# Notebook: nanobody variants against the tryptophan ledge of a phage HAD-like protein

Two tryptophans with a single proline between them dominate this site, a broad aromatic ledge on the target's surface. The target is a HAD-like domain containing protein from an uncultured Caudovirales phage; the chain used may be one domain of it. The binder is a nanobody, numbered here sequentially along its chain.

Target sequence: MKLSFDFDGTLSRIDVQEYAKSLVESGHEVWIITSRYSAEAGMEKGWPWIEQQNLAVFSVAEECGILTERIIFTNGEAKINWIKSQGFAFHLDDDVDELMKISEGQDPCRPVNVDHFEWKKTCNVR

Starting binder sequence: QVQLVESGGGLVQAGGSLRLSCAASGSILSNNVAGWYRQAPGKQRELVAAINDDDEINYADSVKGRFTLSRDNAKNTVYLQMNSLKPEDTAVYYCNVDYGRDYWGQGTQVTVSS

The two are predicted to dock like this:
Amino acid sequence: MKLSFDFDGTLSRIDVQEYAKSLVESGHEVWIITSRYSAEAGMEKGWPWIEQQNLAVFSVAEECGILTERIIFTNGEAKINWIKSQGFAFHLDDDVDELMKISEGQDPCRPVNVDHFEWKKTCNVR
Amino acid sequence: QVQLVESGGGLVQAGGSLRLSCAASGSILSNNVAGWYRQAPGKQRELVAAINDDDEINYADSVKGRFTLSRDNAKNTVYLQMNSLKPEDTAVYYCNVDYGRDYWGQGTQVTVSS
Repeated sequence: MKLSFDFDGTLSRIDVQEYAKSLVESGHEVWIITSRYSAEAGMEKGWPWIEQQNLAVFSVAEECGILTERIIFTNGEAKINWIKSQGFAFHLDDDVDELMKISEGQDPCRPVNVDHFEWKKTCNVR
Repeated sequence: QVQLVESGGGLVQAGGSLRLSCAASGSILSNNVAGWYRQAPGKQRELVAAINDDDEINYADSVKGRFTLSRDNAKNTVYLQMNSLKPEDTAVYYCNVDYGRDYWGQGTQVTVSS
């Protein structure tokens, strides 16, 4: 199954990292889709600090077993633009506006709010 | 919603000084990237200075030592102190705040006469 996770407020949490790691170990395709700027896009805007700040994203990805090529920085654009027609079964996020855009976007991807008590049950992965 | 109000532009002689201000609605400047960009006629918009949420500041090489960016979180305002102005500093100066998306002011004209 192909799944995507937000970083800030989602994979930045240890309980979410443990879940993502278990999905990778079970042979699922796990991606990070974050509204953060890439280091290259940050440099173009004159924000040299972005590379250092993004080290946390890469560190968590490594800990979870998420491949570097499966990390998408949207540079502040709506995540649905990267999810649509890409075969994602679920997108996990804490940002209600992003989740609503996915729900309204006529794509099979199911948004999952990690702030809901039983969010793992919504994510029926097997 | 977010509104950015710029002030302080104008006409000044070379070697003079101006202070630009950008006041934002709410408290969006305290935890976000804010800064100034400028665009001269027929040129691409370029960074002048930006400050991040850790108060780290980046200056364009062309303005280092002459311009000072500062932020007053109590007033939700970003300032650009421009000293030793040169004719090549002539441009429209835009305030920018990154708060979930880019917000831009309408721009303020700075003209430096020789």

The ledge is W47 and W49, flanked by G46 and P48. Around it lie K45, a polar loop with S35 and Y37, a small turn at N75 and G76, and an acidic stretch with D94, D95, D97 and E98.

In the starting model, binder V33 (CDR1) lay against both tryptophans, while A50 and N52 (CDR2) rested on W49. N58 (CDR2) hydrogen-bonded to the backbone of G46 and covered P48 and W49. From the framework, Y37 hydrogen-bonded to W47 and to the backbone of K45, and L47 sat on G46. In CDR3, D98 touched target Y37 and W47, and D102 formed a salt bridge with K45.

Structures and outcomes alike were computed, not measured, so experiments might disagree. Each variant below was built on the incumbent, the best design so far.

## G100N

G100N, a CDR3 replacement, was predicted to match the incumbent, which stayed in place. Glycine, with no side chain, had only grazed target G76, and asparagine did no more. A small, uncharged side chain probably found no partner to repay its addition.

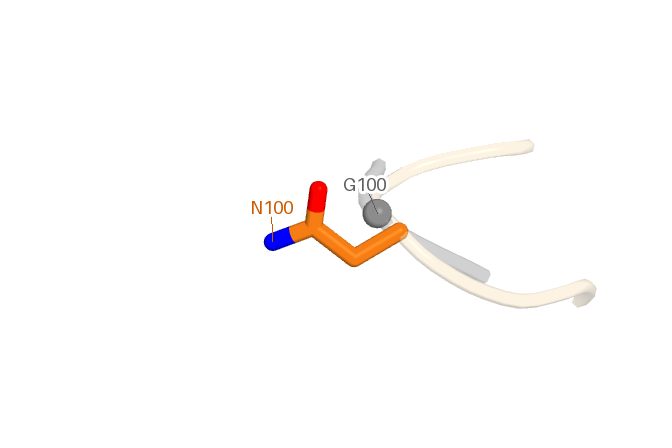
Close-up of G100N, with the old side chain in gray and the new one in orange; no target residue (blue) is close enough to be drawn. The close-ups each come from a single predicted structure, whose polar contacts are dashed; only those that persist from model to model count as bonds in the text.

## V33K + G100H

Computed against the incumbent, V33K + G100H came out strongly negative for binding and was dropped. V33 had rested on W47 and W49, and G100 had only brushed G76. With lysine and histidine in their places, the model gave no dependable placement of the binder, so there were no new contacts to read. A charged lysine is plausibly a poor substitute for valine against two tryptophans, but the pair was not separated.

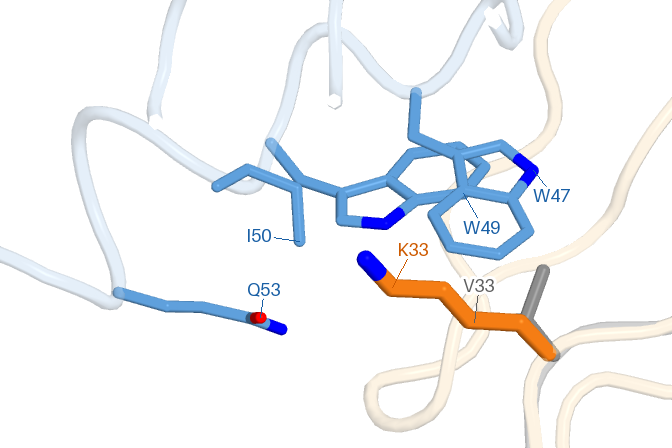
Close-up of V33K, the variant laid onto the earlier design's pose, with target W47, W49, I50 and Q53.

## V33T + G100R

Given V33T + G100R, the model expected improved binding, and both replacements were carried forward. T33 kept the valine's contacts with W47 and W49. R100 gained far more than glycine had: salt bridges with D94 and D95, packing against D95, and a hydrogen bond from its backbone to S35. Elsewhere, binder Y37 now packed against K45, E56 against W49, and N96 hydrogen-bonded to K45. Positive arginine suits the acidic stretch, a likely source of the gain, though this variant alone could not divide the credit.

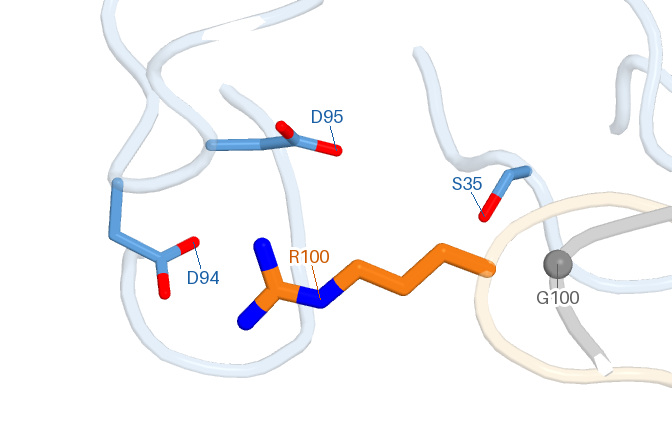
Close-up of G100R, with target S35, D94 and D95.

## R100Y

The R100Y variant was predicted to underperform the incumbent, so R100 stayed. Tyrosine gave up the salt bridges with D94 and D95 and the backbone bond to S35, keeping only a marginal touch on G76. The contact of E56 with W49 and a salt bridge between R101 and D95 also disappeared. With T33 unchanged, this variant tested position 100 by itself: an uncharged aromatic ring probably could not replace arginine's charge beside the aspartates.

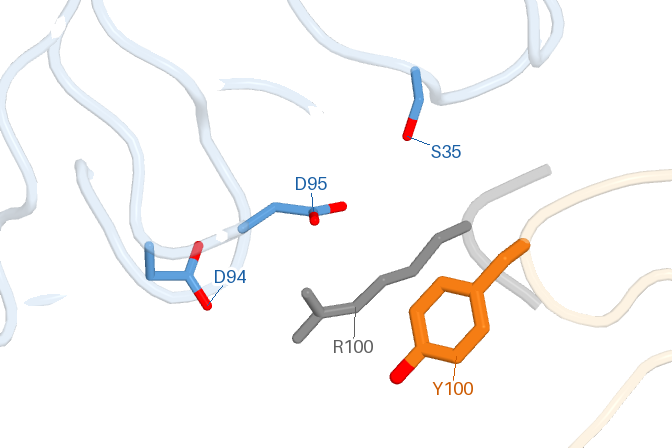
Close-up of R100Y, with target S35, D94 and D95.

## L29Y

Computed against the incumbent, L29Y was positive for binding, and Y29 was carried forward. The contacts do not explain why: neither leucine nor tyrosine at this CDR1 position held a steady contact with the target. Any effect may be indirect.

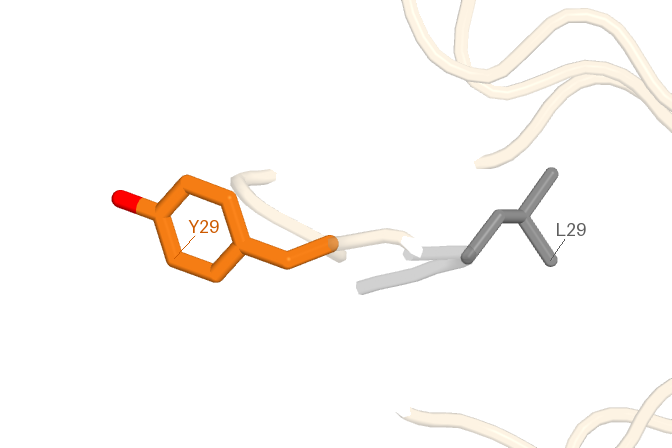
Close-up of L29Y, the old binder laid onto the new pose; no target residue is close enough to be drawn.

## T33S + A50V

Given T33S + A50V, the model expected severely diminished binding, and the incumbent stood. In it, T33 lay against W47, and A50 sat on W49. The variant had no reliable modelled pose, so the fate of those contacts is unknown. Both changes were modest in chemistry, one removing a methyl group and the other adding bulk beside W49. Added bulk in a close-fitting spot is one possible reason, but neither replacement was tried alone.

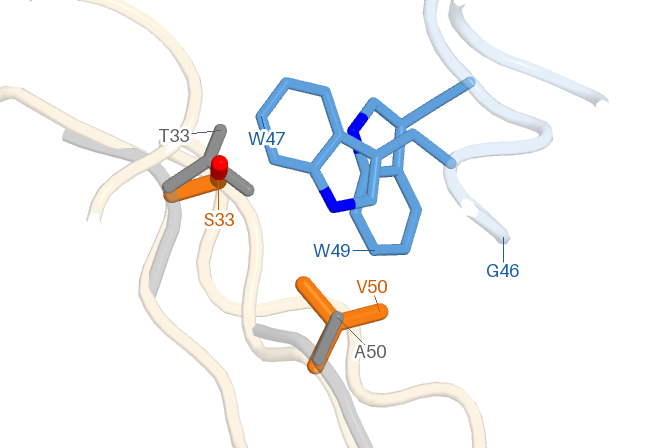
Close-up of T33S and A50V, the variant laid onto the earlier design's pose, with target G46, W47 and W49.

## T33V + R100N

The T33V + R100N variant was predicted to fall far short of the incumbent, and neither replacement was kept. V33 touched both W47 and W49, where T33 had touched only W47. N100, however, merely skimmed G76 and E77, losing the salt bridges with D94 and D95 and the backbone bond to S35. Also gone were binder Y37's packing on K45, the D53 bond to Q53, and the N96 bond to K45. The missing positive charge is a likely contributor, although the valine's share remains unknown.

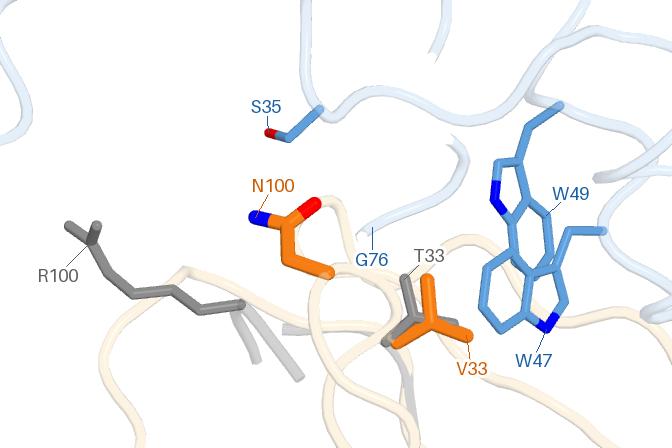
Close-up of T33V and R100N, the old binder laid onto the new pose, with target S35, W47, W49 and G76.

## T33D

Computed against the incumbent, T33D was strongly negative for binding, so threonine remained. The contacts alone would have suggested otherwise: D33 touched W47 and W49 and hydrogen-bonded to W49 and Q53, while D102 gained packing on target Y37. One inference is that placing a negative charge against the aromatic ledge cost more than the added bonds returned.

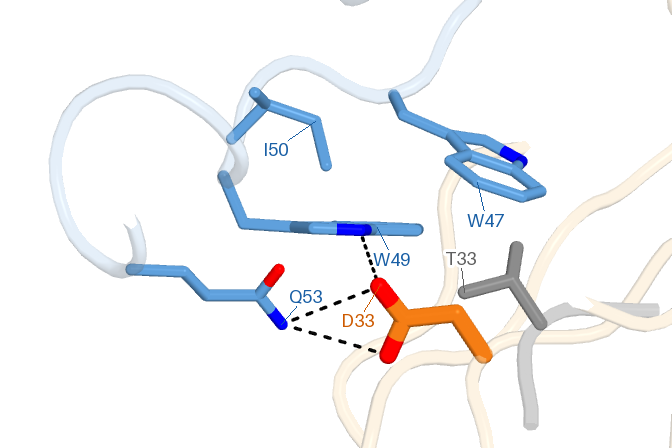
Close-up of T33D, with target W47, W49, I50 and Q53.

## I57T + D102E

Given I57T + D102E, the model expected diminished binding, and the incumbent was retained. At the edge of CDR2, T57 grazed W49 just as I57 had. In CDR3, E102 kept the salt bridge with K45 but lost D102's hydrogen bond to target Y37. Binder Y37's packing on K45, the D53 bond to Q53 and the N96 bond to K45 went too. Glutamate has the same charge but a longer side chain, which may have disturbed a close fit; the pairing leaves that unproven.

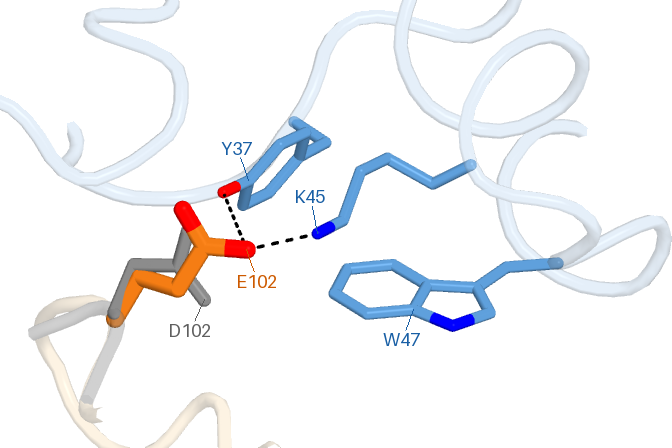
Close-up of D102E, with target Y37, K45 and W47.

## T33P + N58L

The T33P + N58L variant was predicted to fall far below the incumbent, and both replacements were discarded. T33 had rested on W47. N58 had bonded through its side chain to the backbone of G46 while covering P48 and W49. The model could not place this variant dependably. Leucine cannot make a side-chain hydrogen bond, a plausible part of the loss, but proline's effect was not isolated.

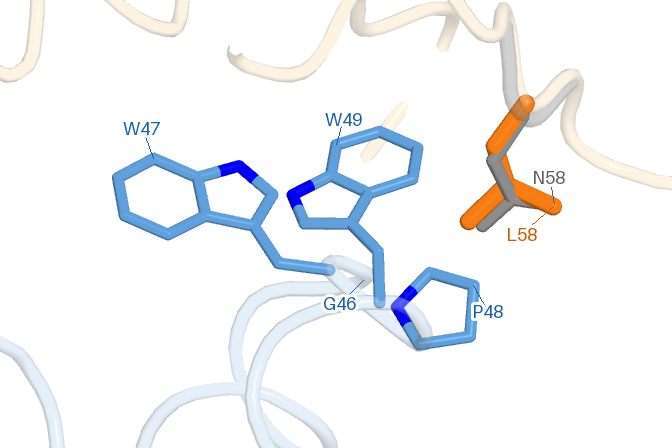
Close-up of N58L, the variant laid onto the earlier design's pose, with target G46, W47, P48 and W49.

## N58Y + R100N

Computed against the incumbent, N58Y + R100N was strongly negative for binding and was not adopted. It put at risk N58's bond to the backbone of G46 and its cover over P48 and W49, together with R100's links to S35, D94 and D95. No trustworthy pose emerged to show what replaced them. Tyrosine's greater size and asparagine's lack of charge are both possible causes, and the result does not choose between them.

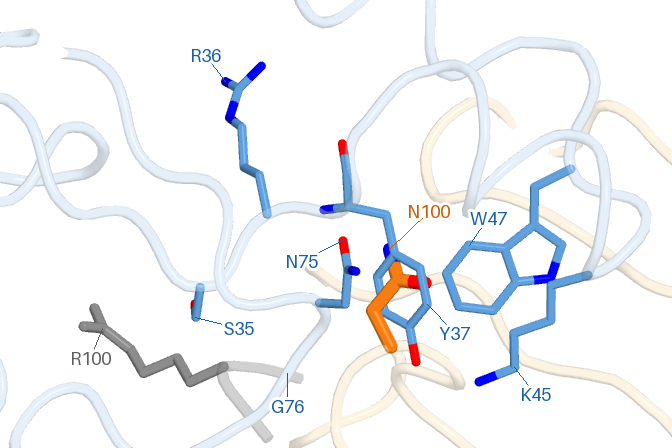
Close-up of R100N, the variant laid onto the earlier design's pose, with target S35, R36, Y37, K45, W47, N75 and G76.

## D98F

Given D98F, the model expected greatly improved binding, and F98 was carried forward. Aspartate in CDR3 had lain against target Y37 and W47 without a listed hydrogen bond or salt bridge. Phenylalanine kept both neighbors and added G76. A nonpolar aromatic ring probably suits this largely aromatic surface better than a charged carboxylate.

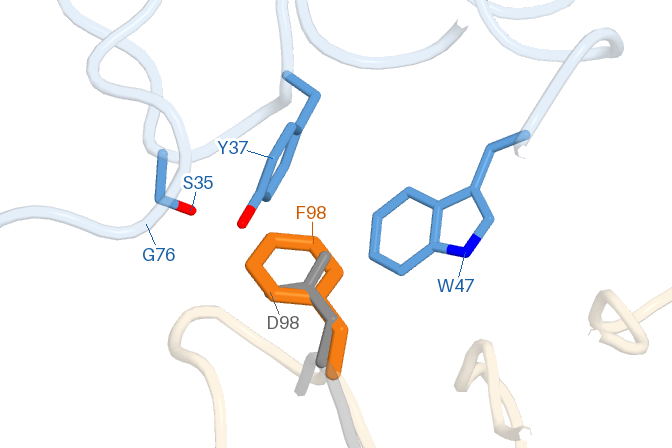
Close-up of D98F, with target S35, Y37, W47 and G76.

## I57V

The I57V variant was predicted to match the incumbent, which stayed as it was. Valine grazed W49 much as isoleucine had. The two side chains are similarly nonpolar, and so slight a contact probably left little to gain or lose.

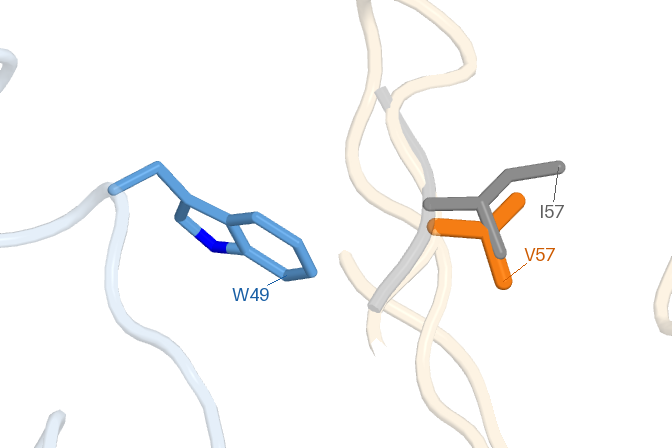
Close-up of I57V, with target W49.

## R100M

Computed against the incumbent, R100M was negative for binding, so arginine stayed. Methionine preserved the backbone bond to S35 and the packing on D95, but the salt bridges with D94 and D95 vanished. F98 also lost its contact with G76. Because so much of the local contact survived, the missing positive charge is the likeliest reason for the decline.

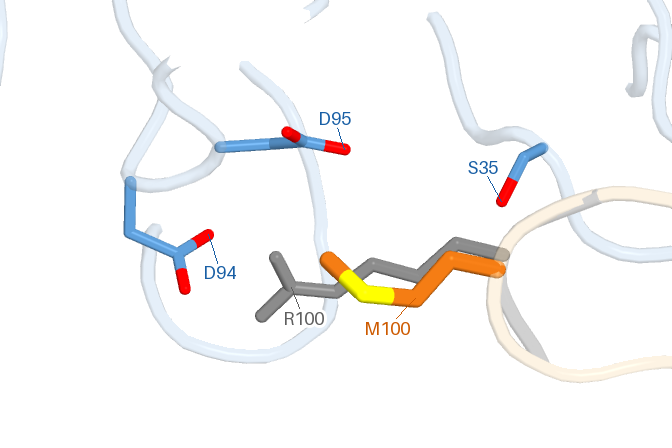
Close-up of R100M, with target S35, D94 and D95.

## F98Y

Given F98Y, the model expected diminished binding, and F98 was retained. Tyrosine still lay against target Y37 and W47, and it gained hydrogen bonds to S35 and to the backbone of S35 and R36. It lost the contact with G76. The added polar hydroxyl apparently cost more than its new bonds repaid, though the contacts do not settle why.

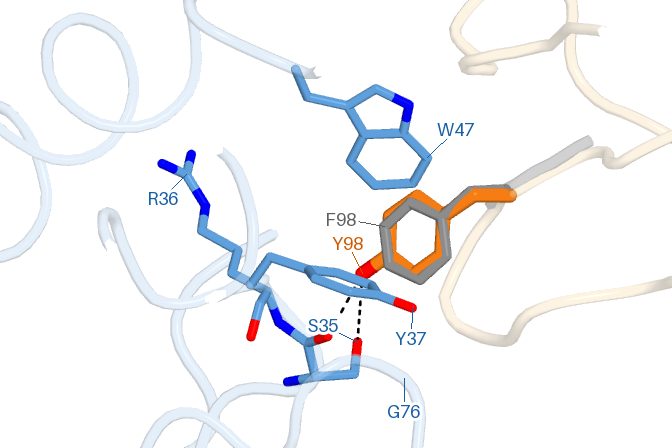
Close-up of F98Y, with target S35, R36, Y37, W47 and G76.

## N52F

The N52F variant was predicted to underperform the incumbent by a wide margin, and N52 stayed. This CDR2 asparagine had rested on W49; with phenylalanine, the model offered no dependable pose. The larger ring may simply have been too bulky here, even beside a tryptophan.

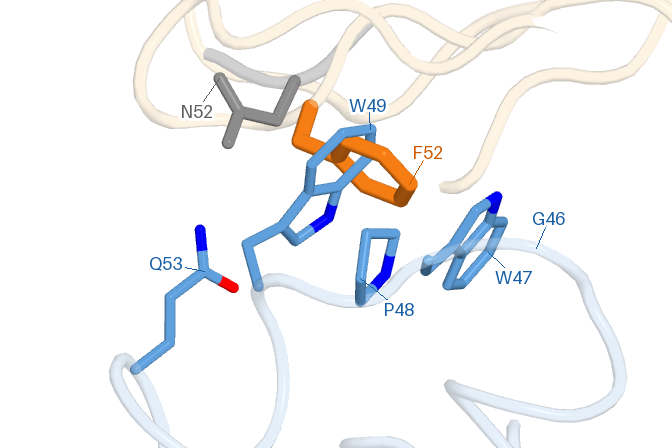
Close-up of N52F, the variant laid onto the earlier design's pose, with target G46, W47, P48, W49 and Q53.

## I57Y + F98I

Computed against the incumbent, I57Y + F98I was strongly negative for binding, and neither replacement was kept. Y57 still only grazed W49. I98 held W47 but lost target Y37 and G76. R101 gained packing on D97, while R100 lost its packing on D95. Isoleucine is nonpolar but not aromatic, which may explain part of the loss; tyrosine's share is unresolved.

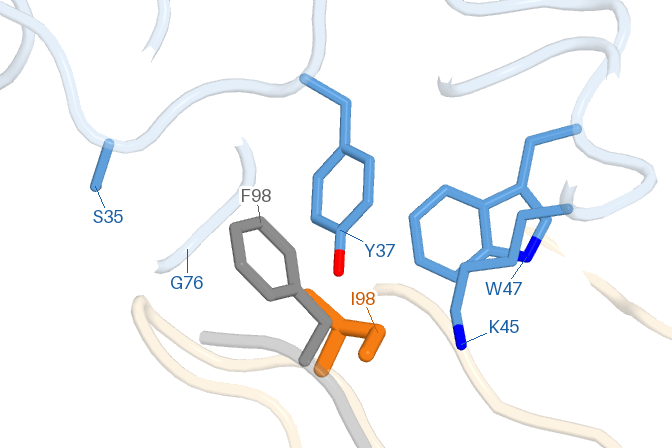
Close-up of F98I, with target S35, Y37, K45, W47 and G76.

## The final design

The best design was the incumbent carrying L29Y, V33T, D98F and G100R, with predicted binding far better than the start's.

Final binder sequence: QVQLVESGGGLVQAGGSLRLSCAASGSIYSNNTAGWYRQAPGKQRELVAAINDDDEINYADSVKGRFTLSRDNAKNTVYLQMNSLKPEDTAVYYCNVFYRRDYWGQGTQVTVSS

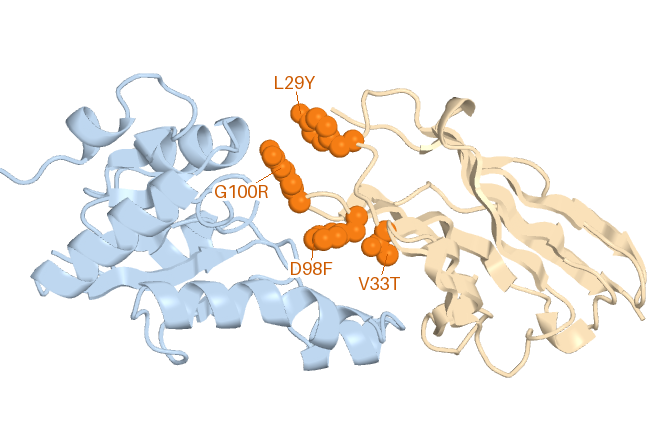
The whole final complex, target in pale blue and binder in pale orange, with the side chains that differ from the start as orange spheres.

## What this target wants from a binder

The predictions favor a nonpolar aromatic side chain at position 98, set against target Y37, W47 and G76. Phenylalanine outperformed both aspartate and tyrosine there; isoleucine also fared badly, but alongside another change.

At position 100 they favor a positive charge facing D94 and D95. Tyrosine and methionine each weakened predicted binding on their own, and asparagine appeared only in losing pairs once arginine was in place.

Position 33 faces the tryptophan ledge and is best kept small and uncharged. Aspartate was harmful alone, and lysine failed in a pair. Threonine served well, but its advantage over valine was never isolated.

In CDR2, the predictions favor keeping N52, whose replacement by phenylalanine was costly. Keeping N58, with its bond to the backbone of G46, and compact A50 also looks prudent, though their replacements were tested only in pairs. Position 57 tolerated valine and offers little leverage. D102 pairs with K45 and is worth retaining, with the same caution about paired evidence. Y29 helped for reasons the contacts do not show.

Above all, the predictions advise against judging a replacement by its count of new hydrogen bonds: T33D and F98Y both gained some and still lost ground.